The target is an HD domain-containing protein from the Terrabacteria group, and the binder is a 79-residue minibinder.

Target sequence: MRKGTTIPYLSHLFGVTSLVYEDGGDEDEAIAALLHDAVEDQGGRPTLALIEARLGPRVAAIVAGCSDCIVNADESKPPWRARKEEYLAHLADLVTHSRDDPLARSILRVSVADKLHNLRSIYADWRDVGNVVWERFTGGREGTLWYYRALIEAYRSGARSRWLGELERILSALETG

Starting binder sequence: MEKQAFNAIKNLLSKSVNALKYVDWSSKRQRDLFKTVGSLLLKIARALFGEEKAPEIQAFYNSFGRQMAELFEKWRAAQ

Everything below, from the structures to the gains, losses and ties in binding, is a computational estimate, not a laboratory measurement.

The first candidate carried the mutation A47→Q, in the binder's second helix. It is predicted to bind worse than the starting design, which stayed the current lead. In the lead, A47 is a small side chain resting against the target's R54 and L55. The glutamine kept its contact with L55 but no longer touched R54. Elsewhere, the binder's E2 formed a salt bridge with R54, A8 reached Q42 and L41 reached L34, yet these additions did not rescue the prediction. A likely reason is that a longer, polar side chain suits the greasy surface of L55 less well than a compact alanine.

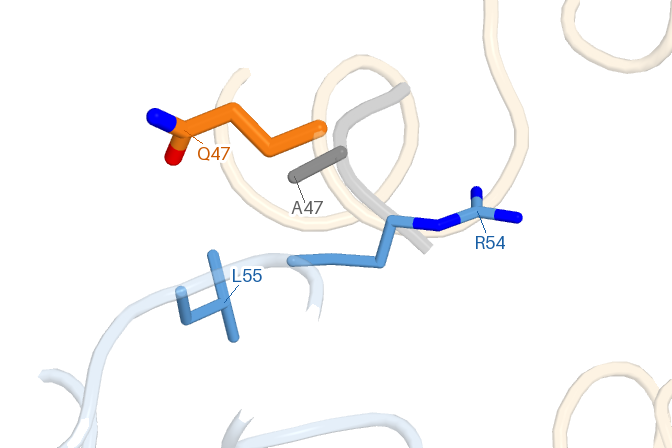
A47→Q in close-up, with the old side chain in gray, the new one in orange and the target's R54 and L55 in blue. Dashes in these pictures mark polar contacts in a single prediction; the discussion ignores those that don't recur across predictions.

Next came L48→M, one position further along the same helix. This candidate is predicted to bind better, and it became the current lead. L48 sits against the target's L50, I51, R54 and L55, and its backbone also hydrogen-bonds to R54. M48 kept every one of those contacts, including the backbone bond. The list of contacts therefore does not show where the gain comes from. One plausible reading is that methionine, unbranched and flexible, settles more comfortably among these mostly hydrophobic neighbors while remaining hydrophobic itself.

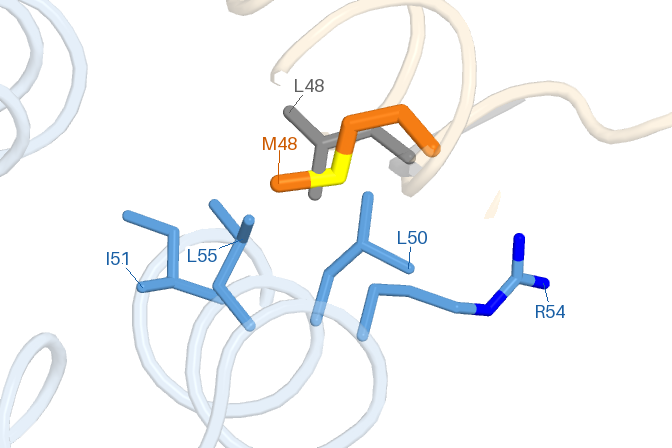
L48→M in close-up, with the target's L50, I51, R54 and L55.

The third candidate added E2→D, in the loop before the first helix. It is predicted to improve binding by a large margin, and the mutation was carried forward. E2 had only a marginal contact with the target's R54; D2 sat against P46 instead. The surroundings changed too: the binder's I9 now touched T47, A19 touched L10 and L20 touched F14, while L33 let go of S18, F34 of F14 and V37 of L34. Aspartate has the same negative charge as glutamate on a shorter side chain, so the difference probably lies in size rather than charge. The contacts were exchanged more than simply added, and they don't fully account for so large a gain.

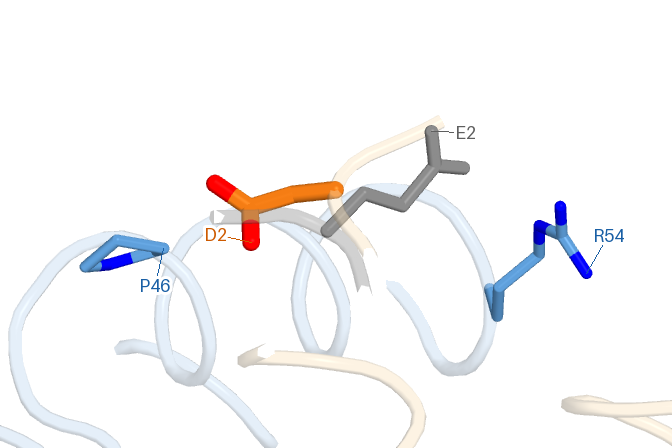
E2→D in close-up, with the target's P46 and R54.

S16→A followed, in the middle of the first helix. The candidate is predicted to bind much worse, so the lead was unchanged. Both the serine and the alanine rest against the target's F14, which means the direct contact survived. What disappeared at the site itself was a single hydroxyl group. Around it, I9 lost T47, L20 lost F14 and T36 lost Y21, while L12 gained L34, L33 gained S18 and R29 gained a salt bridge with E22. The loss of the polar hydroxyl may matter, but nothing in the contacts at position 16 explains a drop of this size.

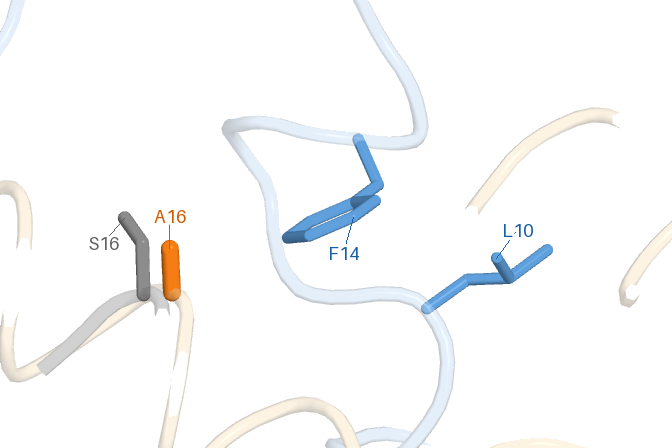
S16→A in close-up, with the target's L10 and F14.

A5→I was tried near the start of the first helix. It is predicted to impair binding badly, and the candidate was set aside. In the lead, A5 nestles against P46, T47 and L50 of the target. The isoleucine held on to T47 and L50 but lost P46. Nearby, D2 also lost P46 and I9 lost T47, while L12 came away from L35. New contacts from R29, L33 and F34 on the second helix did not make up for this. The simplest inference is one of size: a bulkier side chain seems to be too much where a small alanine already fits closely.

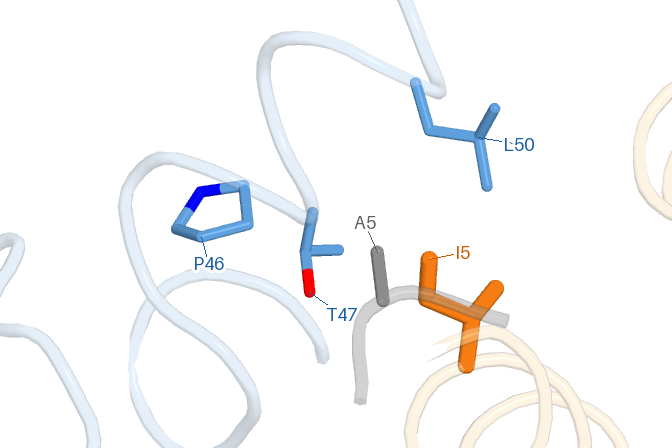
A5→I in close-up, with the target's P46, T47 and L50.

The candidate with F49→L changed a residue near the end of the second helix. It is predicted to bind worse than the current lead. F49 was at the fringe of the interface, only just within reach of the target's R54, and L49 made no lasting contact with the target at all. Other contacts moved as well: A5 lost P46, F6 lost L50 and I9 lost T47, whereas L33 picked up S18 and F34 picked up L10 and F14. Leucine is smaller than phenylalanine and lacks its aromatic ring, which may explain why even the marginal contact with R54 vanished.

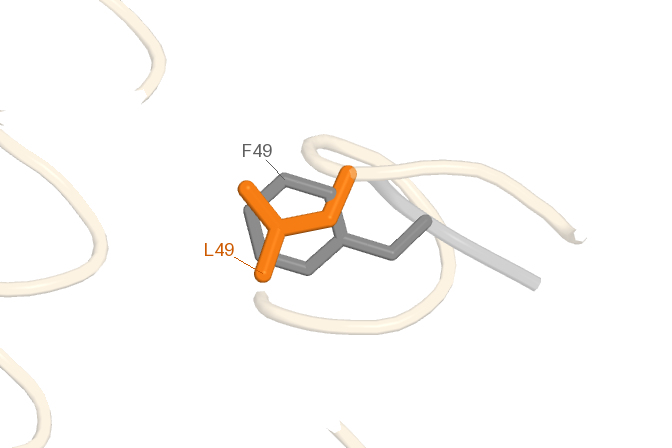
F49→L in close-up, where no target residue is close enough to be drawn.

With L41→F, a larger hydrophobic side chain went into the middle of the second helix. This candidate is predicted to bind far worse, and the lead stood. L41 had hardly any contact with the target, just a light touch on L34, while F41 pressed firmly against that residue. So the mutation delivered more local contact and still lost. Over on the first helix, I9 lost T47, A19 lost L10 and L20 lost F14, though R29, L33 and F34 gained partners. A reasonable inference is that the extra bulk of the ring was poorly accommodated here, at the expense of contacts elsewhere.

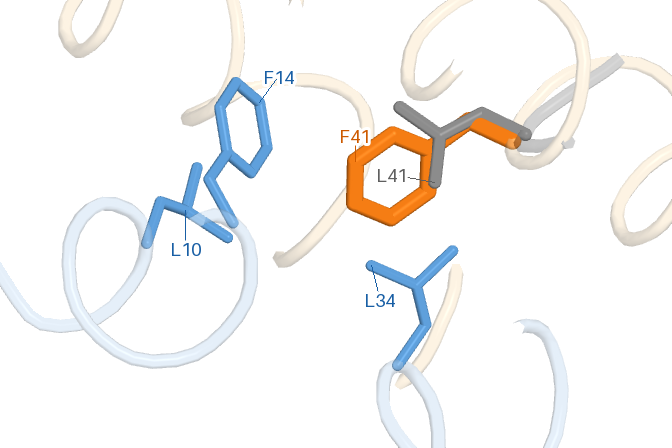
L41→F in close-up, with the target's L10, F14 and L34.

Position 5 was then revisited with A5→V. Valine is smaller than isoleucine but still larger than alanine. The candidate is predicted to bind much worse than the lead. As with isoleucine, the new side chain kept T47 and L50 and lost P46; D2 again lost P46, I9 lost T47 and L12 lost L35. L33 and F34 gained contacts with S18 and F14, respectively. Two larger hydrophobic residues have now failed in the same way, which strengthens the inference that this spot has little room beyond an alanine.

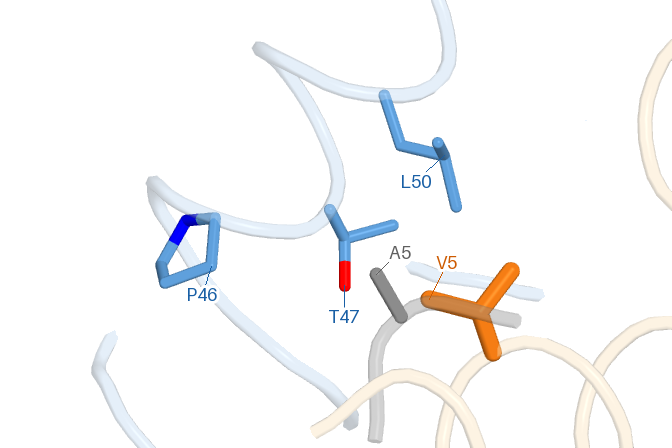
A5→V in close-up, with the target's P46, T47 and L50.

N11→L, in the first helix, swapped a polar residue for a hydrophobic one. It is predicted to impair binding, and the lead did not change. N11 only grazed the target's Q42, and L11 did the same, with no other contacts gained or lost. The contacts therefore offer no explanation. One possibility is polarity: leucine cannot hydrogen-bond through its side chain, and so is a poorer neighbor for a polar glutamine than asparagine is.

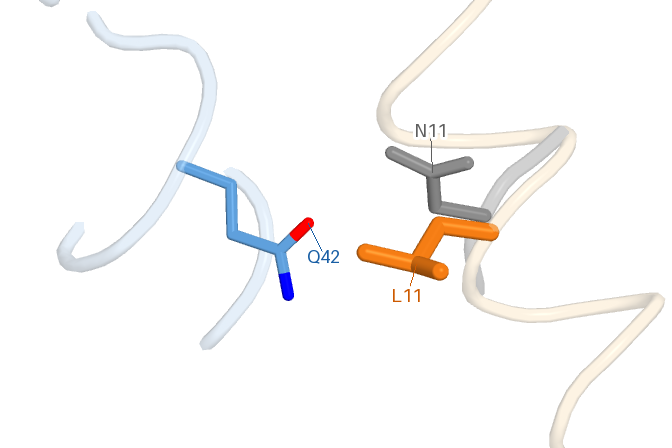
N11→L in close-up, with the target's Q42.

The next candidate carried K15→H, also in the first helix. It is predicted to bind far worse than the current lead. K15 lightly touched the target's L10 and Q42; H15 kept only the light touch on L10. Meanwhile I9 lost T47, L12 lost L35 and L20 lost F14, with Y22 gaining P8 and L33 gaining S18. Histidine is shorter than lysine and usually carries less positive charge, so lost reach is a fair guess for the missing Q42 contact. That small local change alone seems too slight to explain the size of the drop.

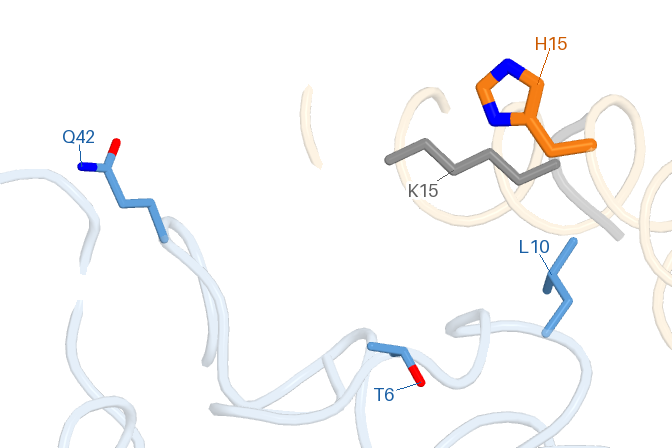
K15→H in close-up, with the target's T6, L10 and Q42.

L12→F placed an aromatic ring on the face of the first helix that meets the target. This candidate is predicted to bind better, and it became the current lead. L12 had been in contact with L13 and L35. F12 gave up L13 but covered L34, L35 and A38, a wholly hydrophobic group. Alongside it, S16 gained L13, A19 gained Y9 and V23 gained F14, at the cost of F6's contact with L50 and I44's with L34. The likely reason is that the larger hydrophobic ring covers more of this greasy patch than leucine could.

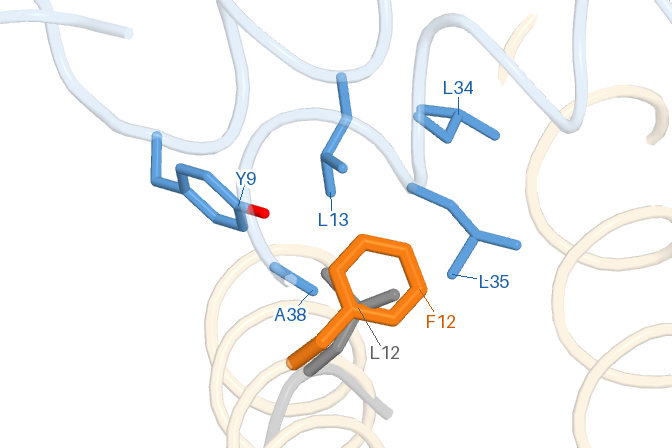
L12→F in close-up, with the target's Y9, L13, L34, L35 and A38.

L33→Q, in the second helix, replaced a hydrophobic residue with a polar one. The prediction was essentially unchanged, so the mutation was not carried forward. L33 rests against the target's F14. Q33 kept that contact and added a hydrogen bond to S18. The new bond may offset what is lost by giving up a hydrophobic side chain, leaving the two about even.

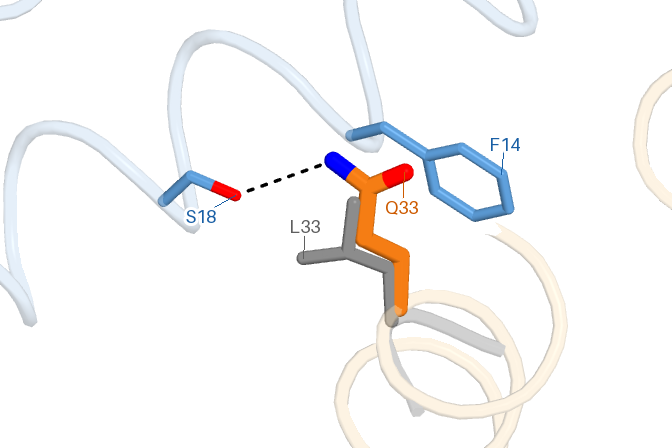
L33→Q in close-up, with the target's F14 and S18.

Q30→W was tested near the beginning of the second helix. It too is predicted to bind about as well as the current lead, which was kept. Q30 lies against F14 of the target, and the much larger W30 lay against L10 instead. One hydrophobic partner was exchanged for another, which is in keeping with a result that barely moved, even though tryptophan brings far more aromatic surface.

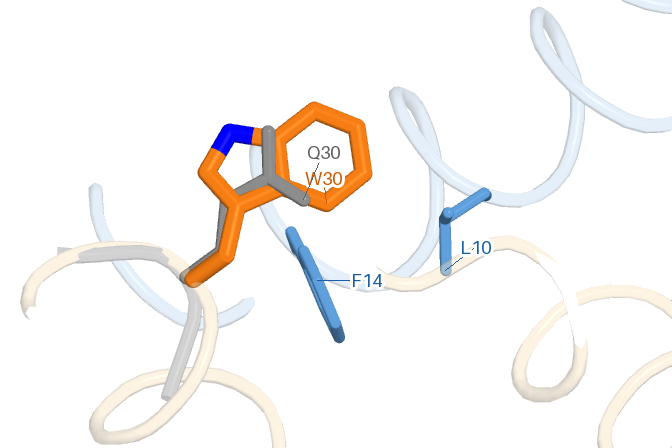
Q30→W in close-up, with the target's L10 and F14.

M48→W returned to a position that had already been changed once. The candidate is predicted to bind worse, so M48 stayed. Locally, W48 touched the same four residues as methionine, L50, I51, R54 and L55, and kept the backbone hydrogen bond to R54. The difference lay in the binder as a whole, which shifted on the target. A5 lost L50, and both A8 and I9 lost T47, while F12 gained L10 and L13 and S16 gained F14. It seems likely that the bulky tryptophan could be fitted in only by moving the rest of the binder.

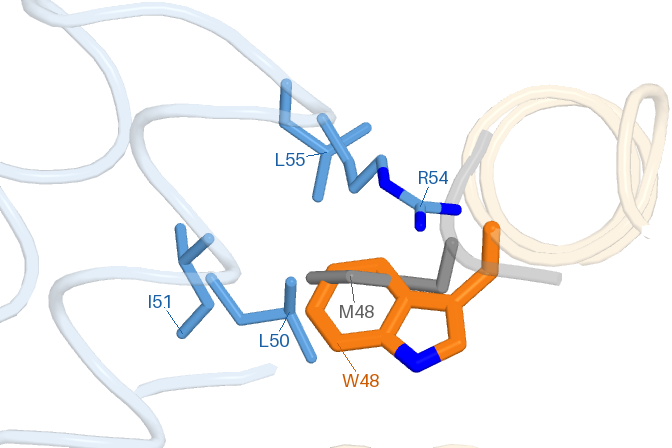
M48→W in close-up, with the target's L50, I51, R54 and L55.

Q4→F sits at the start of the first helix. Its predicted binding was level with that of the lead, and it was not adopted. Q4 had only fleeting contact with P46, T47 and A73 of the target. F4 settled against A73 alone. The firmer hydrophobic contact with one small residue may simply be balanced by the loss of the other two.

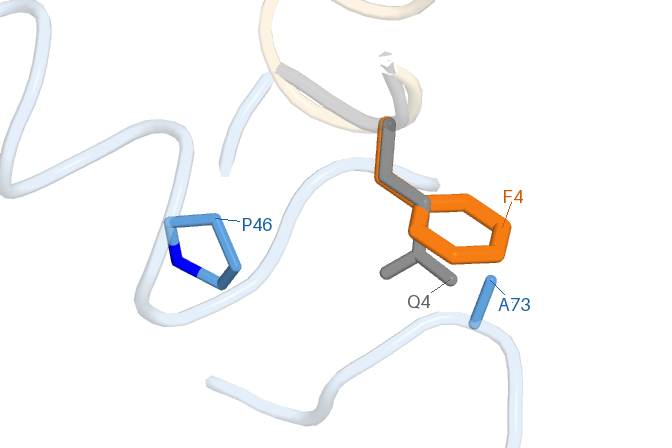
Q4→F in close-up, with the target's P46 and A73.

A8→Q, one turn further along that helix, also left predicted binding about where it was. The lead was retained. A8 rests against T47. Q8 kept this contact and added two hydrogen bonds from its side chain, one to T47 and one to the backbone of Q42. On paper that looks like a gain. A flexible polar side chain must give up water and freedom of movement to make such bonds, and that cost may have cancelled the benefit.

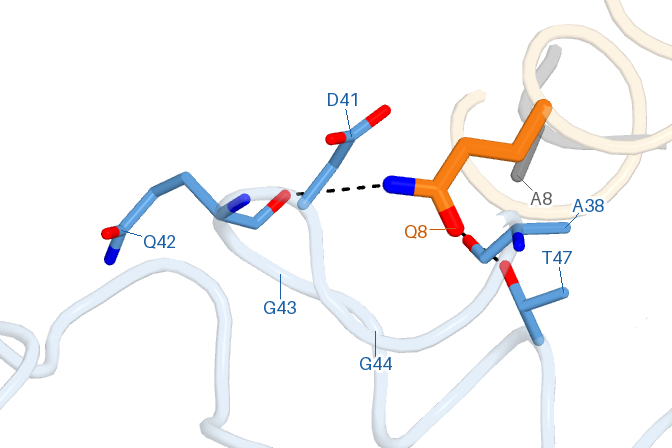
A8→Q in close-up, with the target's A38, D41, Q42, G43, G44 and T47.

L33→I took a second look at position 33, this time with another hydrophobic residue of the same size. Predicted binding again held steady, and L33 remained. I33 kept F14 and added contacts with T17 and S18, but without any clear benefit. Together with the glutamine result, this suggests that position 33 is tolerant of side chains that keep touching F14.

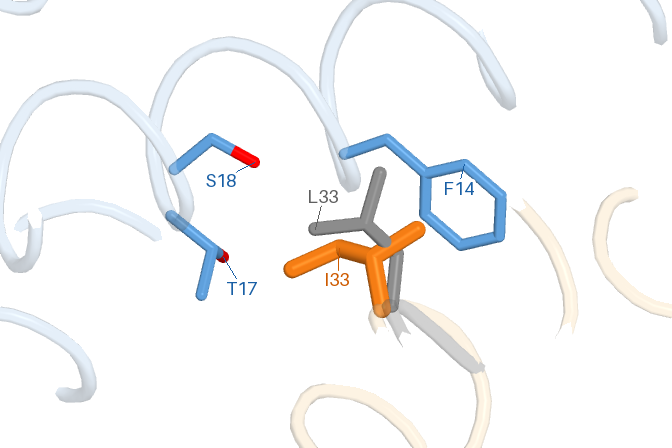
L33→I in close-up, with the target's F14, T17 and S18.

The best design overall is therefore the lead that combines E2→D, L12→F and L48→M. It is predicted to bind far better than the starting design, with a confidently modelled interface.

Final binder sequence: MDKQAFNAIKNFLSKSVNALKYVDWSSKRQRDLFKTVGSLLLKIARAMFGEEKAPEIQAFYNSFGRQMAELFEKWRAAQ

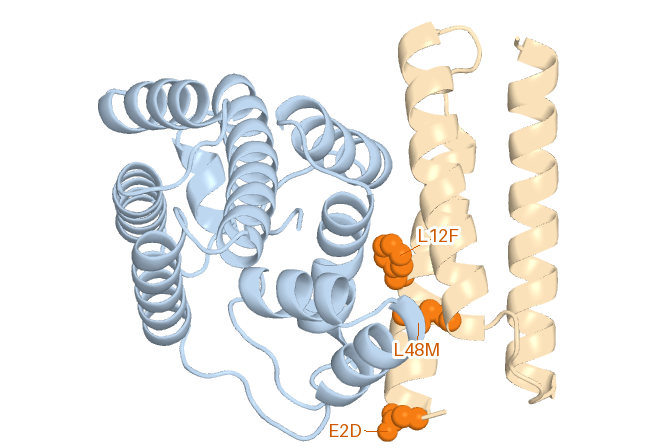
The whole final complex, with the target in pale blue, the binder in pale orange and the side chains that differ from the start shown as orange spheres.

What does this target seem to want? The predictions favor two helices laid over a largely hydrophobic surface, with small residues where the fit is close. On the first helix, position 12 favors a large aromatic side chain over L34, L35 and A38. Position 5 is best left as alanine beside P46, T47 and L50, since both valine and isoleucine were predicted to be much worse. S16 and K15 are also best kept, although the contacts only partly show why.

On the second helix, position 48 favors methionine among L50, I51, R54 and L55; leucine was predicted to be weaker there, and so was tryptophan. Its neighbor A47 is better small than replaced by glutamine, and L41 and F49 are better left alone. V37, L40 and I44 supply further hydrophobic contact with the target, while K43 pairs its positive charge with E27; none of these four was tested by mutation. In the loop before the first helix, aspartate at position 2 is favored over glutamate.

Positions 4, 8, 30 and 33 look more forgiving, at least for the mutations tried. The main things to avoid are added bulk at positions 5 and 41, and judging a mutation by its own contacts alone: several candidates kept or even gained local contacts and were still predicted to bind worse.